# Mutations at the interface of a helical minibinder for the Strongyloidea TSR2 homolog

## The starting design

The target was the Pre-rRNA-processing protein TSR2 homolog from Strongyloidea, possibly only one domain of it. Every structure and binding outcome described here was computed by a prediction model; none was measured.

Target sequence: MASETVYPQEWKQVVDRVIVSWSGYQLGVDFSSGGPETLAKDEWFKEVVAEYIFTARGLKAEDLEDWLNNVLYTEFNLILEDDSVYPTAVFFLEALGYV

Starting binder sequence: SLSEVIKLVFQVFKEARDELREKGISSEEAIKDYLEDFVEDLLEIIDKLGLDPEEKEAVKINIKLQVKFVIKILKASQ

Structure prediction before any mutation:
Amino acid sequence: MASETVYPQEWKQVVDRVIVSWSGYQLGVDFSSGGPETLAKDEWFKEVVAEYIFTARGLKAEDLEDWLNNVLYTEFNLILEDDSVYPTAVFFLEALGYV
Amino acid sequence: SLSEVIKLVFQVFKEARDELREKGISSEEAIKDYLEDFVEDLLEIIDKLGLDPEEKEAVKINIKLQVKFVIKILKASQ
Repeated sequence: MASETVYPQEWKQVVDRVIVSWSGYQLGVDFSSGGPETLAKDEWFKEVVAEYIFTARGLKAEDLEDWLNNVLYTEFNLILEDDSVYPTAVFFLEALGYV
Repeated sequence: SLSEVIKLVFQVFKEARDELREKGISSEEAIKDYLEDFVEDLLEIIDKLGLDPEEKEAVKINIKLQVKFVIKILKASQ
């Protein structure tokens, strides 16, 4: 099977672990905040986060925070008020530097 | 700003997905055909914006990601 990913699996594993550990996001998934397609959207969220951060290199944490909030709002009807999005963005960017 | 343009891309693709769903279009080929003209028009608009080349590339990446997303989501609804 031909690979279509543009990022190493090590990076995907980091992204998956961060998102699975992201309690505010996971609560949204648990309550099906994205509607009947929430589980399919969760799978895509992990893929989209991995691909965008890896390919768009040079993102600042504020830019990534805005992007994450846009995805969460647009697709999951989710606004995280626990102030977790910015530190998560920072963690992604720092982790990217070690891949 | 880049963030505002990307937000617009997400909103426009959500509207396109809702329209495709309303019309019952869910095969990958039909979705691609519907989106083809839409994406061309969007890319033309983006090229006219005052974004620098790095910003334009970021927007185009998001457009590609949105096309893949629409296909995956609508096919999963089958």

The 78-residue binder was modelled with its first and third helices against the target. On helix 1, F10 packed on the target's N70, V71 and T74, R17 paired with E75 but lay near the like-charged K41, and R21 formed a salt bridge with E37. On helix 3, L65 packed on V48, E51 and Y52, F69 on K41, W44 and E75, and I73 on E37, A40 and K41. Around this largely hydrophobic strip, K68 formed a salt bridge with E51, K72 paired with E43 and E47, and N62 hydrogen-bonded to W67. The target surface thus combined exposed aromatic residues with many acidic ones.

## L65->F

The first candidate changed L65, in the middle of helix 3. The binder bearing L65->F was predicted to engage the target more tightly than the starting design did, and it became the reference. L65 had packed on the target's V48, E51 and Y52; F65 kept these contacts and added W44 and W67, while its backbone hydrogen-bonded to W44. The larger aromatic side chain probably suited a patch rich in aromatic residues. The gain came despite the modelled loss of the K68 salt bridge with E51.

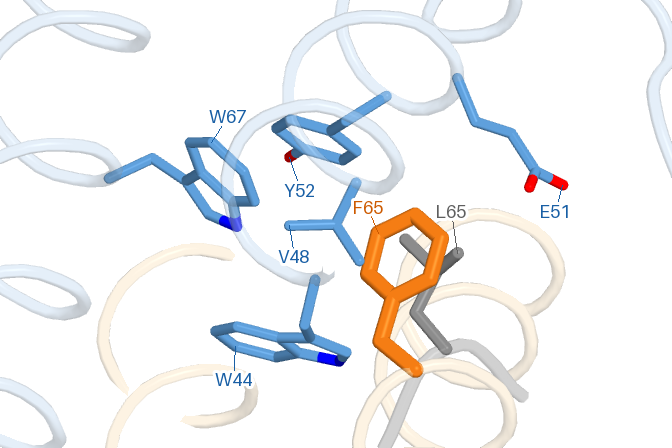
Close-up of L65->F, with the old side chain in gray, the new one in orange and target residues W44, V48, E51, Y52 and W67 in blue. Here and below, any dashes link polar atoms that lie close in one sampled model; the text follows the consensus of the predictions, so the two can differ.

## P53->D with A58->K

Two mutations near the start of helix 3 were introduced together. P53->D and A58->K were predicted to render the binder more potent at binding the target, and both were carried forward. Neither P53 nor D53 made a steady contact. A58 had only grazed the target's Y52, whereas K58 packed on Y52 and A56 and hydrogen-bonded to the backbone of R57. The longer side chain at position 58 may account for the gain, but the pair was never separated.

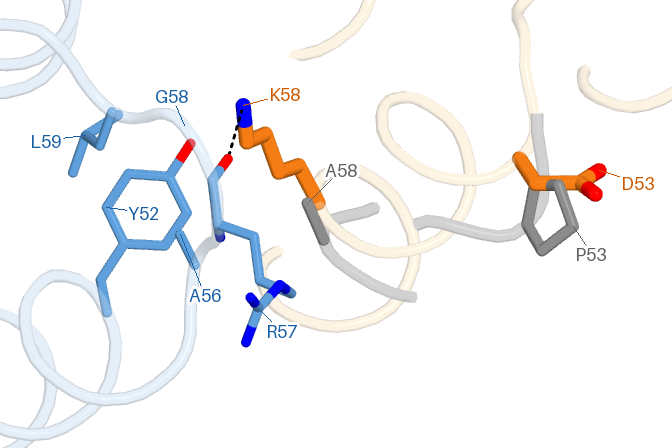
Close-up of A58->K and P53->D, with target residues Y52, A56, R57, G58 and L59.

## K58->Y with F65->Y

This candidate placed tyrosine at two helix 3 positions. The binder with K58->Y and F65->Y was expected to bind the target far less avidly than the reference, which was therefore retained. In the reference, K58 reached Y52, A56 and the backbone of R57, and F65 packed among W44, V48, E51, Y52 and W67. The model did not place the double mutant reliably, so its new contacts could not be read. The loss of the lysine's charge and the added hydroxyl at position 65 are both possible causes, and the pair does not distinguish them.

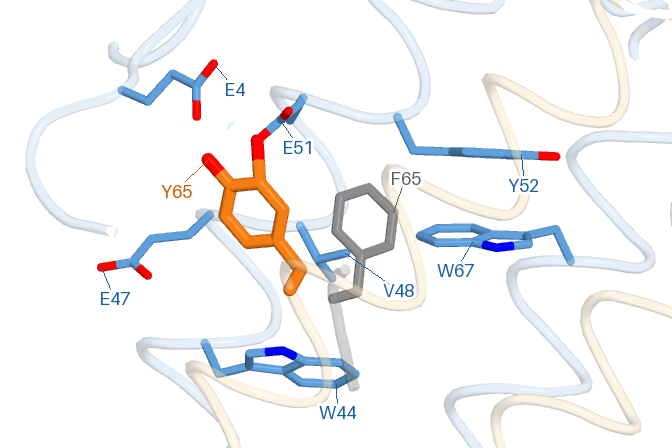
Close-up of F65->Y, with target residues E4, W44, E47, V48, E51, Y52 and W67.

## F65->H

Position 65 was next changed alone. With F65->H, the predicted hold of the binder on the target loosened greatly, and F65 stayed in the reference. H65 kept the backbone hydrogen bond to W44 and packing on V48 and E51, and it gained a hydrogen bond to E51. It no longer packed on the target's W44, Y52 or W67. Elsewhere, F10 lost its packing on W44 and E75, and K14 its hydrogen bond to the backbone of T74. The smaller, more polar ring was probably a poor substitute for phenylalanine in this aromatic patch.

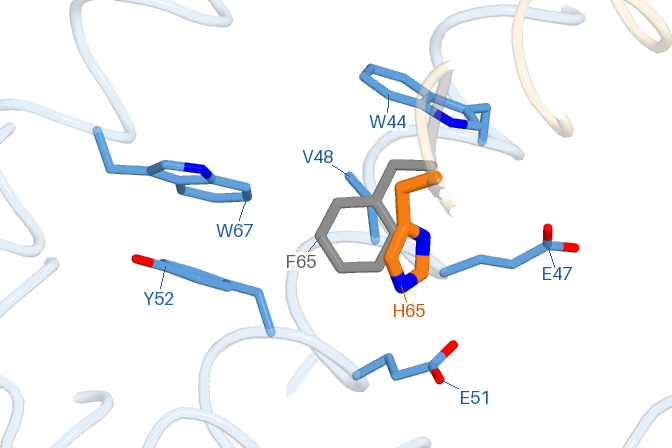
Close-up of F65->H, with target residues W44, E47, V48, E51, Y52 and W67.

## K64->Y

K64 lay beside F65 in the helix 3 sequence and, in the reference, formed a salt bridge with the target's E51. K64->Y was predicted to be a severe setback, and the lysine was kept. Y64 made only slight contact with E51. Tyrosine carries no positive charge, so the loss of the salt bridge probably contributed to the decline.

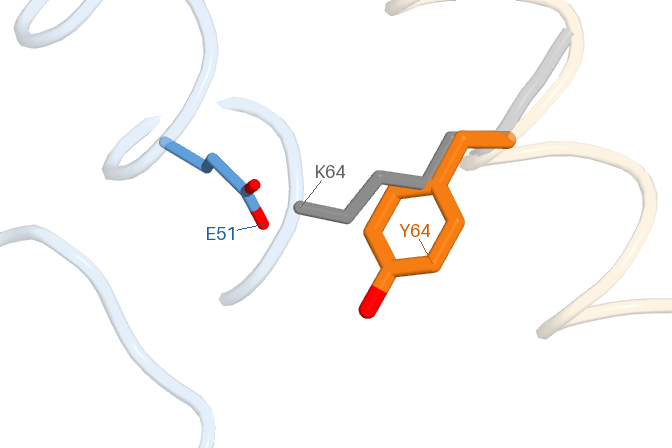
Close-up of K64->Y, with target residue E51.

## N62->V with F69->Q

Here a polar residue of helix 3 became hydrophobic and a hydrophobic one became polar. With N62->V and F69->Q in place, the binder appeared in the predictions to underperform the reference by a wide margin, and neither mutation was adopted. N62 had hydrogen-bonded to the target's W67, and F69 had packed on K41, W44 and E75. The variant's pose was too uncertain to show what replaced these contacts. Valine's side chain cannot hydrogen-bond and glutamine is more polar than phenylalanine, so either change could have done harm.

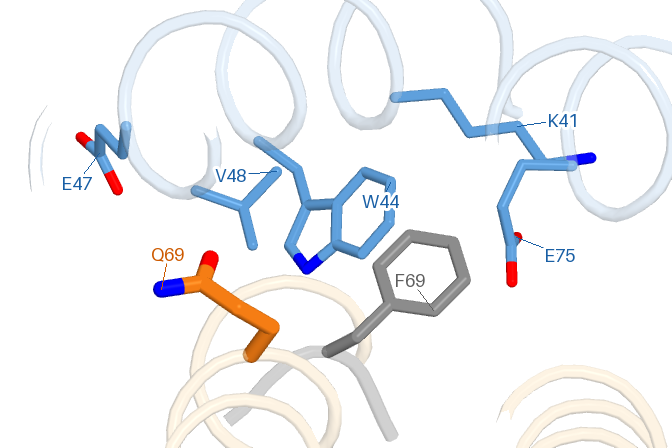
Close-up of F69->Q, with target residues K41, W44, E47, V48 and E75.

## E54->R with K64->L

The next candidate altered two charged residues of helix 3. The binder bearing E54->R and K64->L was predicted to engage the target less tightly than the reference did, which remained in place. E54 had packed on the target's R57; R54 instead hydrogen-bonded to that residue's backbone. K64 had paired with E51, and L64 made no steady contact. The lost salt bridge was a plausible contributor, although the effect of E54->R was not isolated.

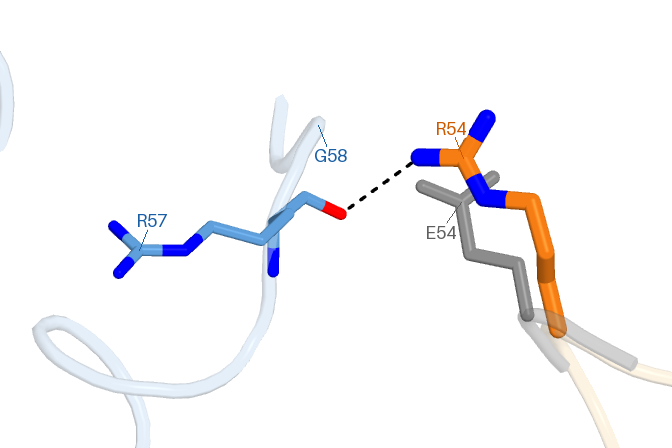
Close-up of E54->R, with target residues R57 and G58.

## R21->K

R21, on helix 1, formed a salt bridge with the target's E37. R21->K was predicted to render the binder neither more nor less potent at binding the target, and the reference was left unchanged. K21 formed the same salt bridge. Both side chains are long and positively charged, which probably explains why the exchange was tolerated.

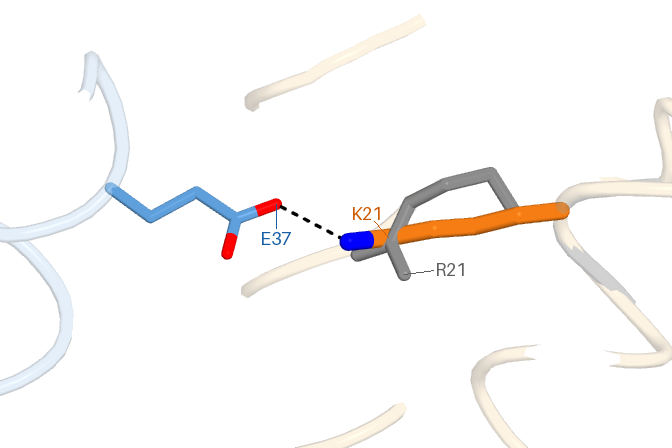
Close-up of R21->K, with target residue E37.

## F69->Y

Position 69, on helix 3, was then tested alone. The binder with F69->Y was expected to bind far less avidly than the reference, so F69 was retained. The phenylalanine had packed on the target's K41, W44 and E75, but the model gave no dependable position for Y69. The two side chains differ only by a hydroxyl group, which suggests that added polarity was poorly accommodated here.

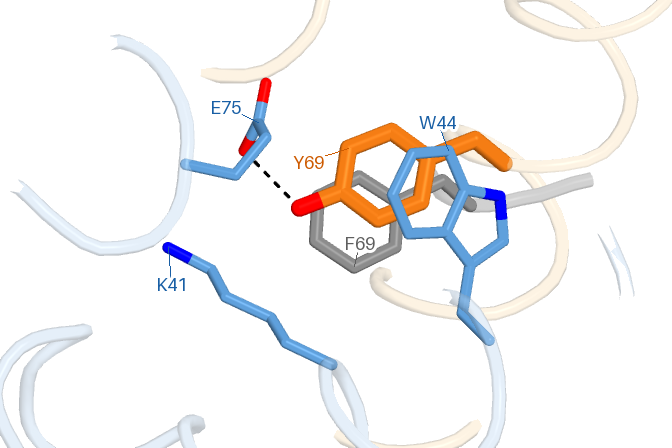
Close-up of F69->Y, with target residues K41, W44 and E75.

## F69->L

The same residue was next replaced by leucine. With F69->L, the predicted hold of the binder on the target tightened, and L69 entered the reference. L69 packed on the same three target residues as F69 had, K41, W44 and E75, while I73 gained packing on K41. Leucine is hydrophobic but not aromatic, so the position evidently did not need a ring in the model. The near-identical contacts do not explain why leucine was preferred.

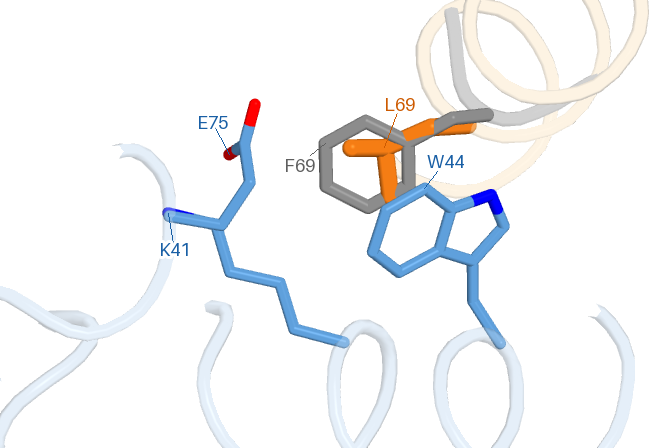
Close-up of F69->L, with target residues K41, W44 and E75.

## S3->N

S3 sat near the start of helix 1, at the edge of the interface. S3->N was predicted to be a wash, and the serine was kept. S3 had made only marginal contact with the target's D66, whereas N3 packed on it. Both side chains are small and polar, and the modest extra contact brought no predicted benefit.

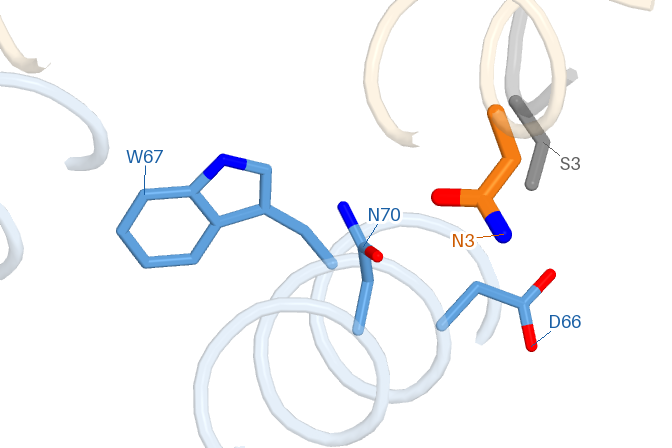
Close-up of S3->N, with target residues D66, W67 and N70.

## S77->N

S77 lay near the far end of helix 3 and had no steady contact in the reference. With S77->N in place, the binder appeared in the predictions to match the reference, which was not replaced. N77 formed a hydrogen bond to the target's E37. This single polar contact at the edge probably added little.

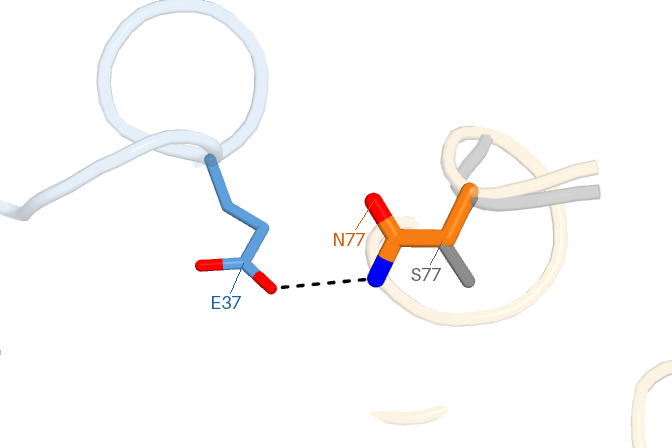
Close-up of S77->N, with target residue E37.

## K68->E

This mutation reversed the charge of a helix 3 residue that formed a salt bridge with the target's E51. The binder bearing K68->E was nevertheless predicted to engage the target about as tightly as the reference did, and K68 was retained. E68 lay close to E51 with the same charge, normally an unfavorable arrangement. The contacts do not explain why this carried no visible cost.

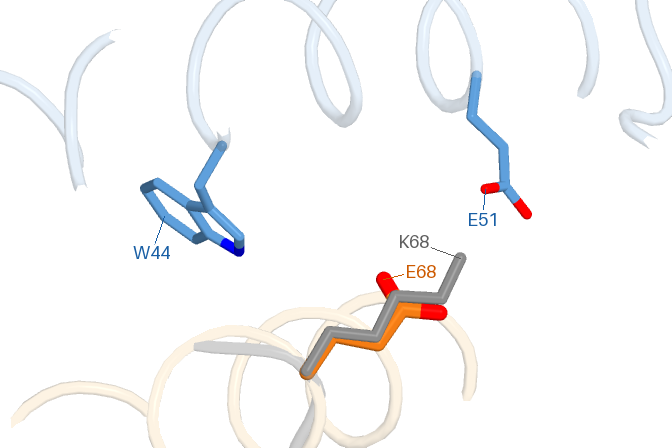
Close-up of K68->E, with target residues W44 and E51.

## I6->V

I6, on helix 1, had light contact with the target's Y52, W67 and N70. I6->V was predicted to render the binder neither more nor less potent at binding the target, so the isoleucine stayed. V6 touched W67 and N70 just as lightly and no longer reached Y52. The side chain remained hydrophobic and became only slightly smaller, consistent with the small effect.

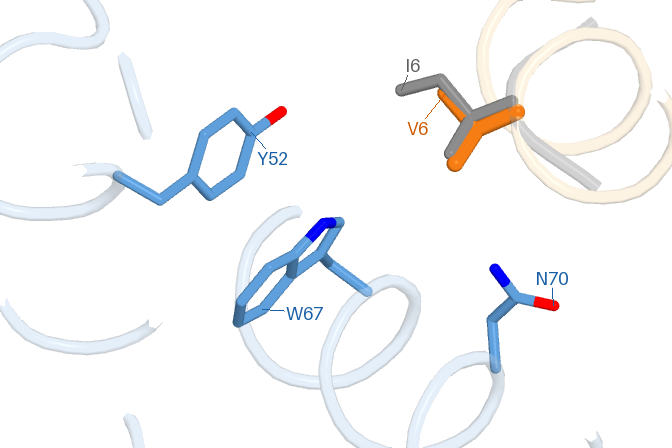
Close-up of I6->V, with target residues Y52, W67 and N70.

## L69->Q

Glutamine was now tested at position 69 by itself. The binder with L69->Q was expected to bind less avidly than the reference, and L69 was kept. L69 had packed on the target's K41, W44 and E75; Q69 packed on W44 alone and hydrogen-bonded to E75. F65 also lost its packing on W44, and K14 its hydrogen bond to the backbone of T74. The polar side chain was probably less suited to packing at this point.

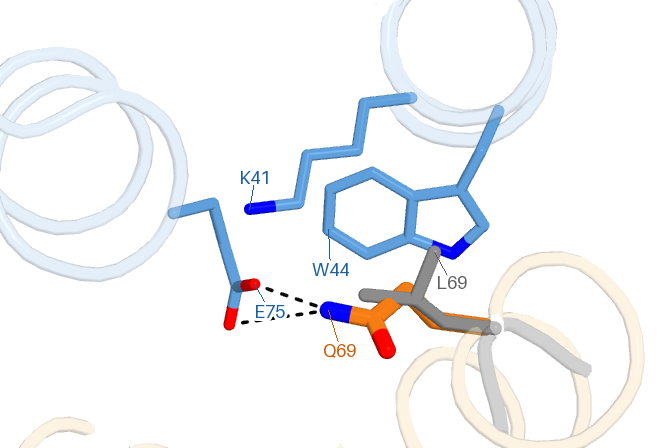
Close-up of L69->Q, with target residues K41, W44 and E75.

## K7->R

K7, on helix 1, packed on the target's N70. With K7->R, the predicted hold of the binder on the target was essentially unchanged, and the lysine was retained. R7 packed on N70 as well. The exchange preserved both positive charge and length, which probably accounts for the similar result.

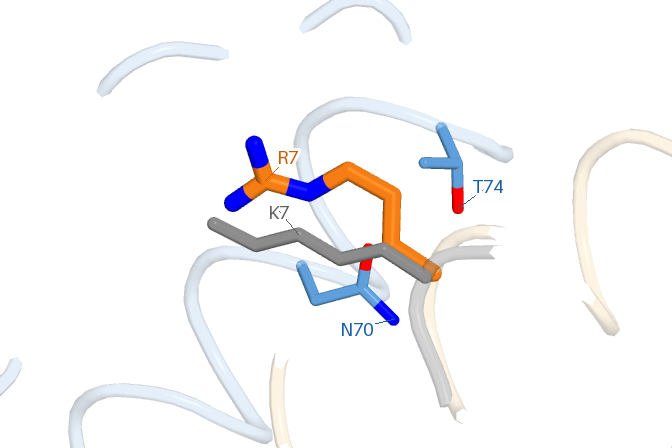
Close-up of K7->R, with target residues N70 and T74.

## K64->L with Q66->K

K64->L returned with a different partner on helix 3. Together, K64->L and Q66->K were predicted to be a setback, and the reference kept K64 and Q66. L64 again lost the salt bridge with the target's E51. Q66 had hydrogen-bonded to E75, while K66 formed a salt bridge with it. The new charge pair evidently did not compensate for the other changes, among them probably the loss at position 64.

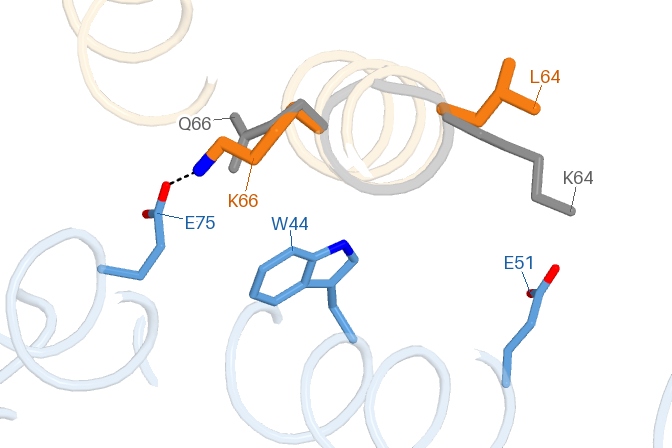
Close-up of Q66->K and K64->L, with target residues W44, E51 and E75.

## S3->N with E57->Q

S3->N was tried again, now with E57->Q on helix 3. The binder carrying both appeared in the predictions to match the reference, and neither mutation was taken up. N3 lightly touched the target's D66 and W67, where S3 had touched only D66. Neither E57 nor Q57 had a steady contact. With so little altered at the interface, a similar outcome was unsurprising.

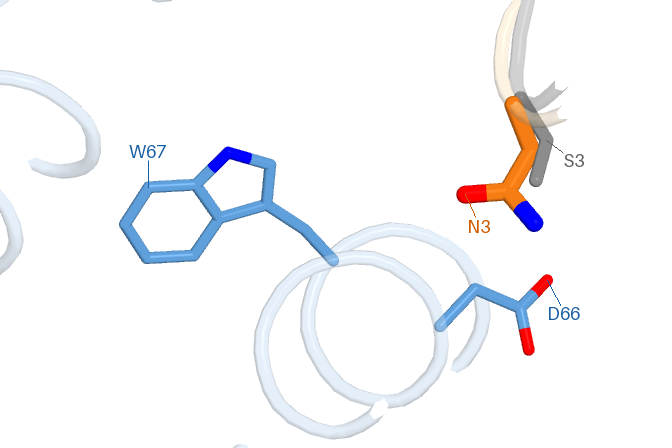
Close-up of S3->N, with target residues D66 and W67.

## K14->E with R17->M

The last candidate changed two basic residues of helix 1. The binder bearing K14->E and R17->M was predicted to engage the target far less tightly than the reference did, and both original residues were kept. K14 had hydrogen-bonded to the backbone of T74, and R17 had formed a salt bridge with E75 despite lying near K41. No trustworthy pose emerged for the variant. Removing two positive charges near the acidic E75 probably contributed, but the two mutations were not tested apart.

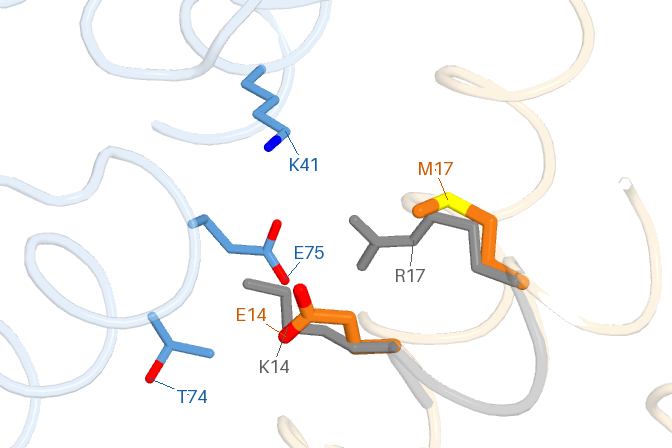
Close-up of K14->E and R17->M, laid onto the pose of the earlier design, with target residues K41, T74 and E75.

## The final design

The best design overall carried L65->F, P53->D, A58->K and F69->L, and was predicted to bind far more strongly than the starting design.

Final binder sequence: SLSEVIKLVFQVFKEARDELREKGISSEEAIKDYLEDFVEDLLEIIDKLGLDDEEKEKVKINIKFQVKLVIKILKASQ

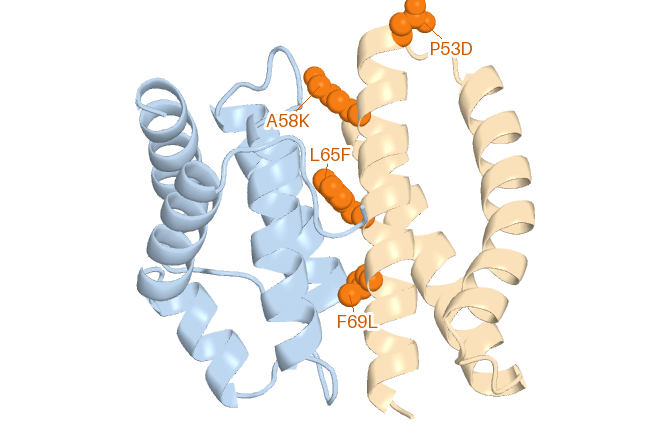
The whole final complex, with the target in pale blue, the binder in pale orange and the side chains that differ from the start as orange spheres.

## What this target wants from a binder

The predictions favored a hydrophobic strip on helix 3, flanked by basic residues. Position 65 was best served by phenylalanine, which packed among the target's W44, V48, E51, Y52 and W67. Leucine was weaker, histidine much weaker, and tyrosine failed alongside a second mutation. Position 69, facing K41, W44 and E75, favored leucine over phenylalanine, while tyrosine and glutamine were both unfavorable. A hydrophobic side chain is therefore the safer choice at both positions, and a polar one is best avoided.

Positive charge mattered most clearly at position 64, opposite E51. Tyrosine there was strongly unfavorable, and leucine appeared only in paired mutations that both fared worse. At position 21, lysine and arginine served equally well opposite E37. K14 and R17 appear worth keeping, although they were only changed together. Lysine at position 58 is a reasonable choice near Y52, A56 and R57, but its benefit was not separated from that of P53->D. Charge was not decisive everywhere, since K68 tolerated reversal.

Finally, an added contact did not guarantee a predicted gain. New polar contacts at positions 3 and 77 changed little, and the hydrogen bonds gained by H65 and Q69 did not offset the packing lost. The predictions thus favor securing the hydrophobic strip and the lysine at position 64 before refining the edges.